Client: An arginine on one strand of my target, the Tir chaperone family protein CesT from Paludibacterium purpuratum, meets two loops of my nanobody.

Target: MQESDVVQCVARMTGLAATQLPLSIRYAQEGEDGQQDGVVDLFAERDRLILECEFMPRDASRAGEVALRANGNWFDASMSWLYYSADRQVLILTTSLVRADMTAEIFCQLLQAFIQSCAAMHARLVSLGCRLH

Starting nanobody: QVQLVESGGGLVQAGGSLRLSCAASGRTDGIYMMGWFRQAPGKERDIVAAINTVTGRTYYADSVKGRFTISRDNAKNTVYLQMNSLKPEDTAVYYCNANDVDVGLGSGYASWGQGTQVTVSS

The two are predicted to dock like this:
């Protein structure tokens, strides 16, 4: 799958003219006070496409334990997983896709699924007692 | 809607340094990804570096890692590219880019600056 196909998928979702990676995608979701906006970064690394969403824990000392617990029985449609970046002190939900194995249609479905996973992981982290910024 | 103005280009000897600036104006709310691309004569425009202005996550082309640093000043809606250890192959027109979409609202925008020339002499 070509980078132009990836960009066209995003453009189709938004009506925006095609452009280049990397790209940030803001998603909005309803919450009790309307403060549920998140950001997904989409970028290419060699033969892969990478999607990332970050969560900033208030207590970084437990972030590794929280990530392990949050990954338990986490079977989302985007096949994402959570890890902790110690140097940036953030939790990162990510999925990594080999471009050769993807069609544009499948990528569009996975992008939408990943955005849903970001919202679901936020709620899951809160339910595990992780306070986020 | 968003206007991007580059500055800081010029002529420099190999091994030297330059700092590029990109100031965003107009509707700057919700700019999440800003970056730098470059285009040498007869070549395609290539990514150099980008930064997520909300998270601070940075991205670099392999050819510039360790030599270039992208940074932000959100109060000024400005990103900077510090270019150290410059080589003749870094000679290009450098373009600032803002590249964001809002899937929840079905909207987005992309903007390019007019470009600034960087010339590295041997």

Consultant: That is the target's R26, numbering each chain sequentially rather than by an antibody scheme. All structures and binding effects here are computed, not measured. Each candidate is compared with the baseline, the best nanobody so far.

Client: Take Y to W at position 59 in CDR2. The tyrosine contacts target P22, D41 and F43, hydrogen bonding to D41.

Consultant: Predicted binding is about the same, so the baseline stays. Tryptophan keeps all three neighbours without the bond, suggesting that aromatic packing matters more.

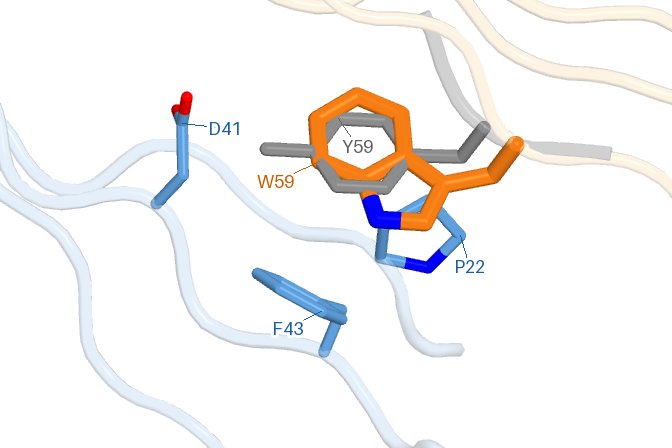
Y to W at position 59, old side chain gray and new orange, with target P22, D41 and F43 in blue. Here and below, any dashes link polar atoms that lie close in one sampled model; a bond that most other predictions lack is treated as absent in the text.

Client: What about Y to I at position 32 in CDR1, plus D to E at 102, S to D at 107 and G to D at 108 in CDR3? Y32 touches target R26 and V39, D102 pairs with R26, and the others graze the surface.

Consultant: It ties in silico and is not kept. I32 preserves the packing and adds target S24, while E102 loses the salt bridge.

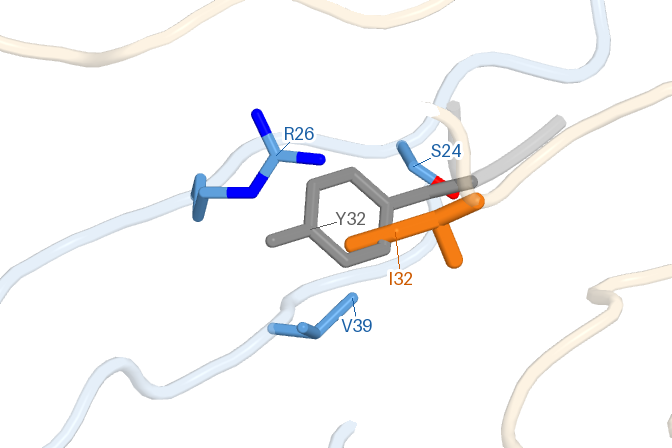
Y to I at position 32, with target S24, R26 and V39.

Client: And R to M at position 57? This CDR2 arginine forms a salt bridge with target E52 and lies against target R88.

Consultant: The modelled interaction gets much weaker, with no reliable placement of the nanobody. Losing the charge pair is a plausible cause.

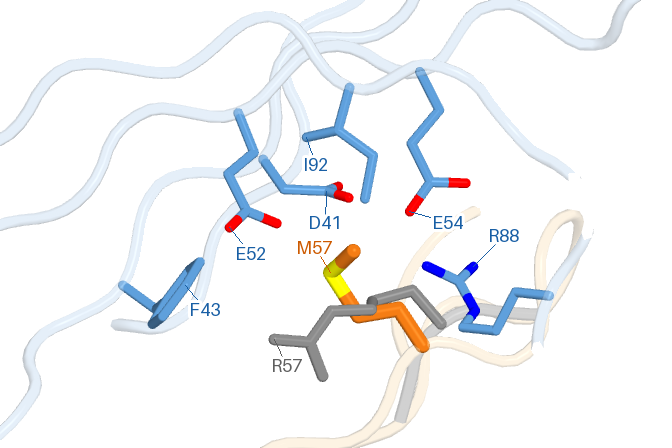
R to M at position 57, with target E52 and R88.

Client: Consider Y to L at position 59, D to Q at 102, G to Y at 106 and A to H at 110. The originals meet the target's P22 patch, R26, M13 (faintly) and T19, respectively.

Consultant: This is predicted to impair binding severely. The complex is too uncertain to interpret, and no single replacement can be blamed.

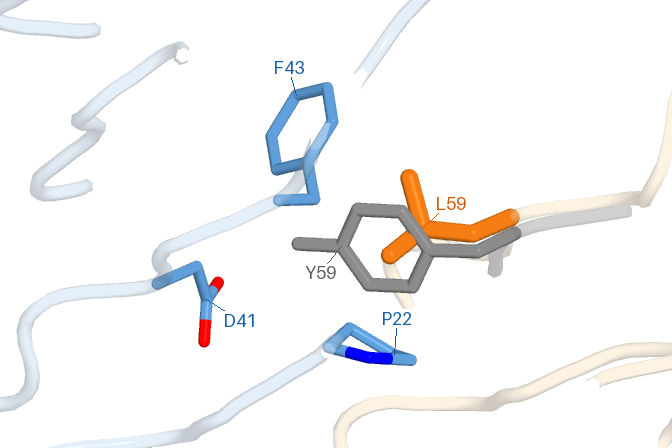
Y to L at position 59, with target P22, D41 and F43.

Client: What of A to D at position 110 alone, where CDR3 rests on target T19?

Consultant: It outperforms in silico and becomes the baseline. D110 only brushes target L16, A18 and T19, but binder D100 now reaches target R26, and binder L105 reaches target Y27 and A28. The loop may settle differently.

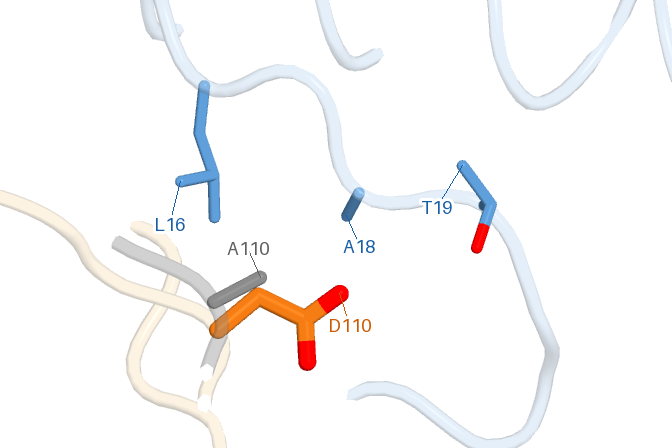
A to D at position 110, with target L16, A18 and T19.

Client: And G to S at position 104, a CDR3 residue with no consistent contact?

Consultant: That is predicted to improve binding, and it carries forward. Serine lies against target Y27 and A28 and hydrogen bonds to the A28 backbone, probably securing the loop along that strand.

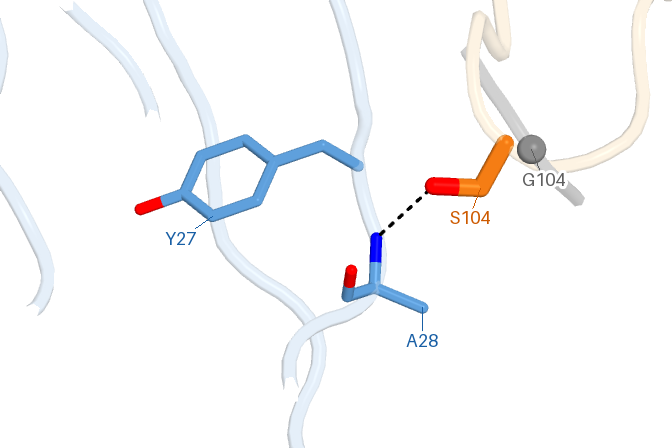
G to S at position 104, with target Y27 and A28.

Client: Take Y to W at position 32, M to Y at 33, G to P at 106 and S to R at 107. Y32 and M33 line the target around P22 to R26, G106 skims its helix, and S107 bonds to target T14 through the backbone.

Consultant: The candidate underperforms badly in silico. Y33 bonds to target D41, while R107 trades its backbone bond for a salt bridge with target D37, close to the positive R26. Repulsion could contribute, but the effects are entangled.

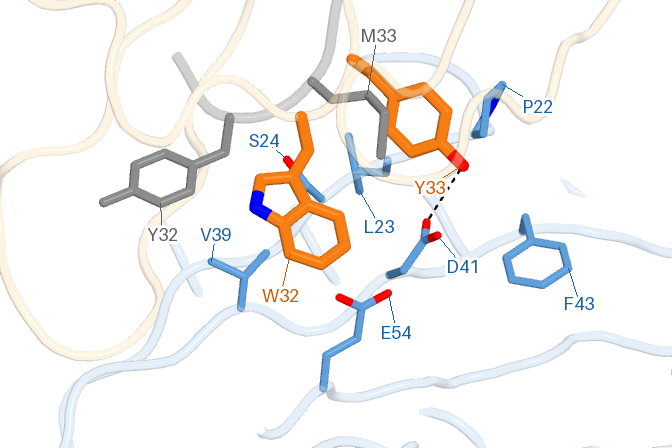
M to Y at position 33 and Y to W at 32, with target S24, V39 and D41.

Client: How about D to A at position 100, V to I at 101, G to A at 108 and D to A at 110? In order, they engage the target's R26 by a salt bridge, T14, I25 and R26, the T14 backbone, and L16 and T19.

Consultant: Modelled binding is far weaker. I101 reaches more hydrophobic surface, but the salt bridge and the T14 backbone bond disappear, which may outweigh that.

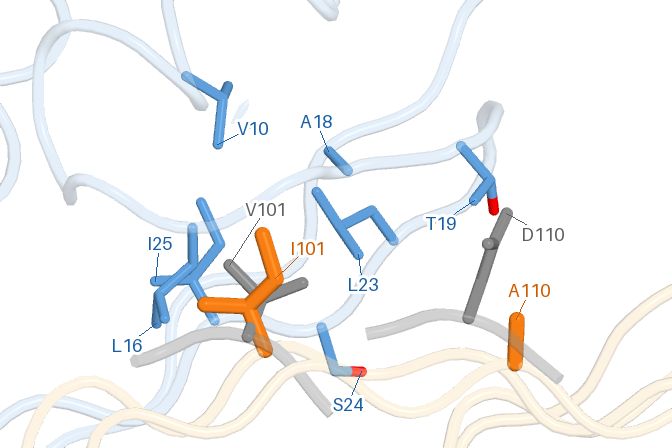
V to I at position 101 and D to A at 110, with target L16, T19 and I25.

Client: What does M to Y at position 33 do alone? This CDR1 methionine covers target P22, L23 and S24.

Consultant: It is predicted to impair binding greatly. Tyrosine extends to target D41, while binder Y59 loses its bond there and CDR2 loses contacts with target R88. The ring probably crowds its neighbours.

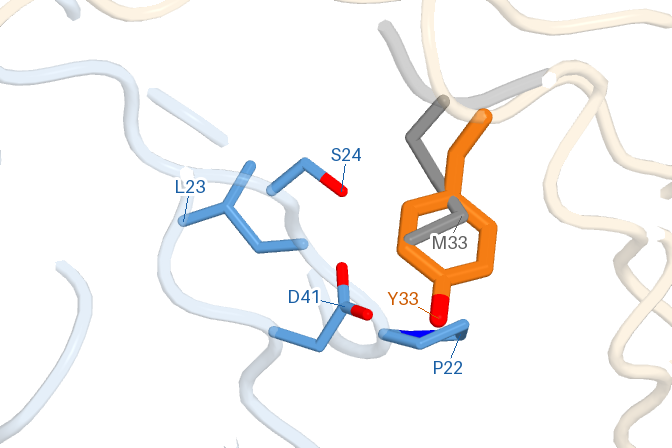
M to Y at position 33, with target P22, L23, S24 and D41.

Client: Consider G to S at position 56, S to I at 104, G to Y at 106 and G to T at 108. S104 and G108 bond to the target backbone; the other two hardly make contact.

Consultant: The modelled interaction weakens sharply. I104 touches more of the target, and Y106 and T108 reach target L16. Both hydrogen bonds are gone, though, and added bulk apparently cannot compensate.

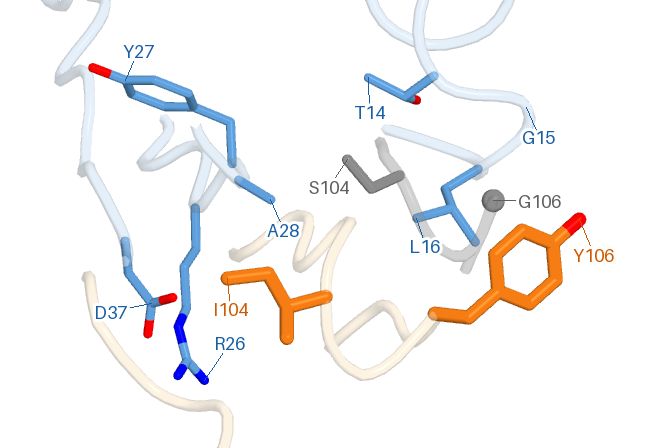
S to I at position 104 and G to Y at 106, the old binder overlaid on the new pose, with target L16, Y27 and A28.

Client: And R to H at position 57, the partner of target E52?

Consultant: In silico, it falls far below the baseline. Histidine still touches target R88 but forms no salt bridge, probably because it is shorter and mostly neutral.

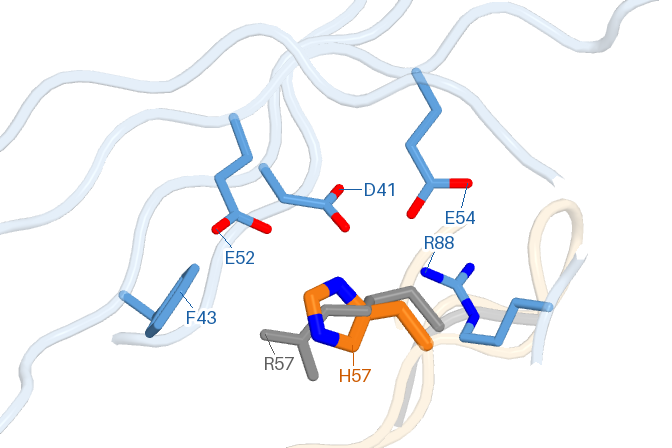
R to H at position 57, with target E52 and R88.

Client: What about Y to K at position 59, over target P22, D41 and F43?

Consultant: A large loss of binding is predicted. Of those partners lysine keeps only F43, suggesting that a flexible chain cannot cover the patch as a ring does.

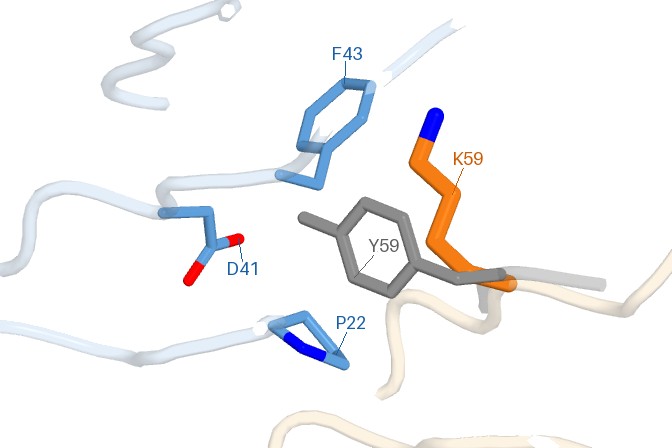
Y to K at position 59, with target P22, D41 and F43.

Client: Take Y to R at position 32, against target R26 and V39.

Consultant: The modelled interaction gets weaker. Arginine loses V39 and puts a positive charge beside R26, which likely repels it.

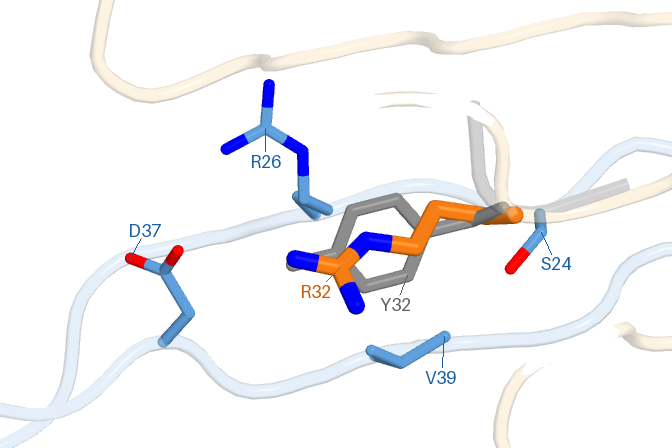
Y to R at position 32, with target S24, R26 and V39.

Client: And R to P at position 57, beside target E52 and R88?

Consultant: It underperforms in silico, though less than methionine or histidine. Proline contacts target E54 and R88 without pairing with E52. That fits a loss, but the contacts do not explain why it is milder.

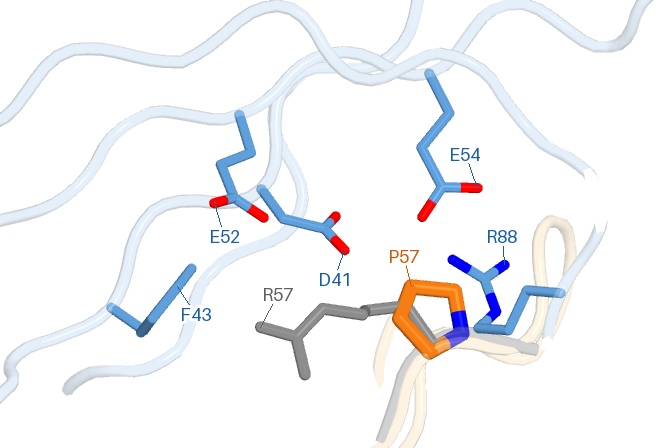
R to P at position 57, with target E52, E54 and R88.

Client: How does Y to F at position 32 fare, where tyrosine meets target R26 and V39?

Consultant: Predicted binding is essentially unchanged, and the baseline stands. Phenylalanine keeps both contacts and adds target S24, so the hydroxyl seems dispensable.

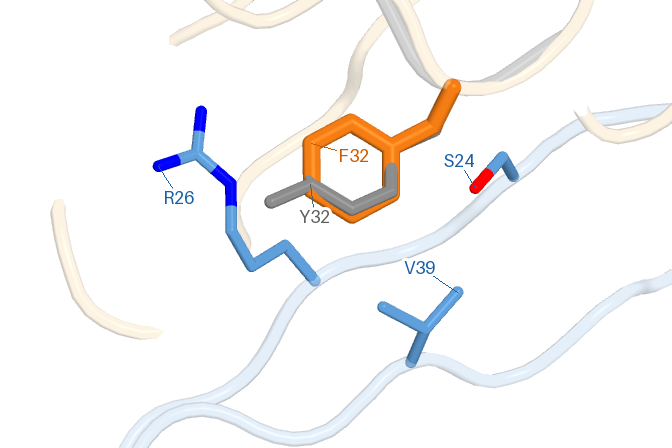
Y to F at position 32, with target S24, R26 and V39.

Client: Consider Y to A at position 32, M to Q at 33, V to I at 101 and L to R at 105. The first three lie along target P22 to R26; L105 has no stable partner.

Consultant: The modelled interaction gets stronger, and all four join the baseline. Q33 hydrogen bonds to the backbone of target P22, L23 and S24, and to the S24 side chain. I101 fills in against target L16, L23 and I25, R105 pairs with target D37, and A32 touches target S24 and R26. Better polar and hydrophobic matching may both help, but no replacement earns the credit alone.

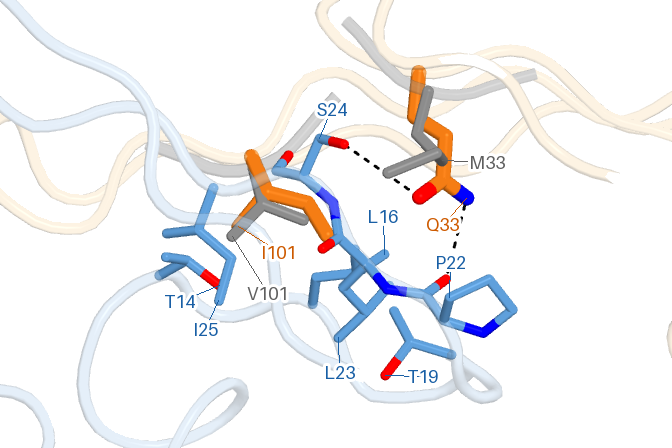
V to I at position 101 and M to Q at 33, with target L16, L23, S24 and I25.

Client: What about I to Q at position 31, A to E at 32, Q to F at 33 and G to W at 56? I31 and A32 engage target R26, Q33 holds those hydrogen bonds, and G56 grazes target R88.

Consultant: Together they are predicted to impair binding heavily. F33 packs without hydrogen bonding, Q31 loses the backbone bond to target R26, and E32 and W56 find no lasting contact. Losing the CDR1 bonds is the likely reason.

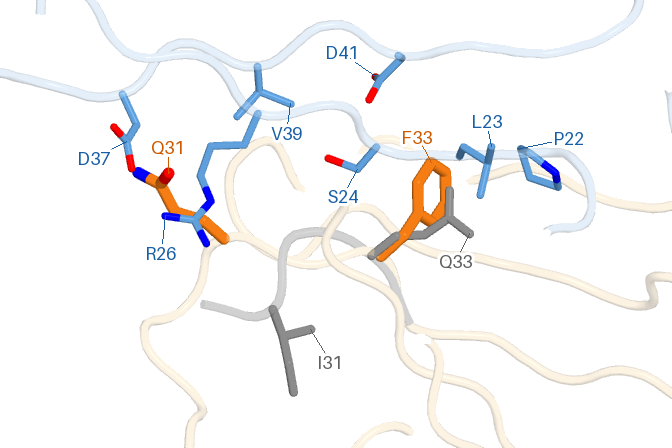
Q to F at position 33 and I to Q at 31, with target P22, S24, R26 and D41.

Client: Which design comes out best?

Consultant: The one carrying A32, Q33, I101, S104, R105 and D110, which far outperforms the start in silico and has a confidently predicted interface: QVQLVESGGGLVQAGGSLRLSCAASGRTDGIAQMGWFRQAPGKERDIVAAINTVTGRTYYADSVKGRFTISRDNAKNTVYLQMNSLKPEDTAVYYCNANDIDVSRGSGYDSWGQGTQVTVSS

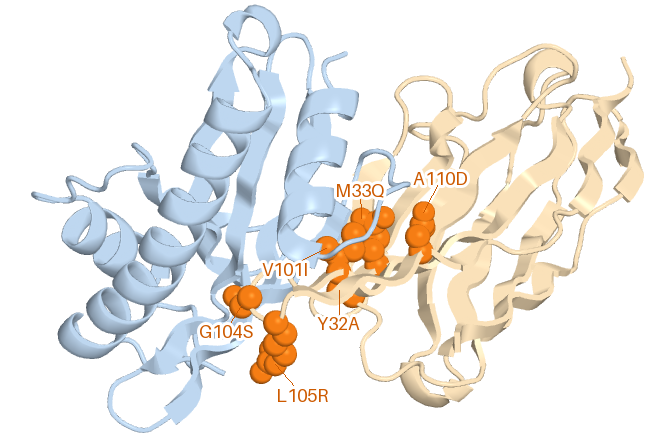
The final complex, target pale blue and binder pale orange, with side chains that differ from the start as orange spheres.

Client: So what does this target want from a binder?

Consultant: The predictions favor CDR3 running along the target's strand, with hydrophobic residues at 101 and 103 bonding backbone to backbone with target R26, and a small hydrogen bond donor at 104. They prefer aspartate to alanine at 110, perhaps indirectly. In CDR2 they favor arginine at 57 for target E52, and an aromatic ring at 59 over target P22 and F43. Alanine at 32, glutamine at 33, isoleucine at 101 and arginine at 105 are favored as a set. They disfavor a bulky ring at 33, positive charge at 32, lysine at 59 and giving up the salt bridge at 57.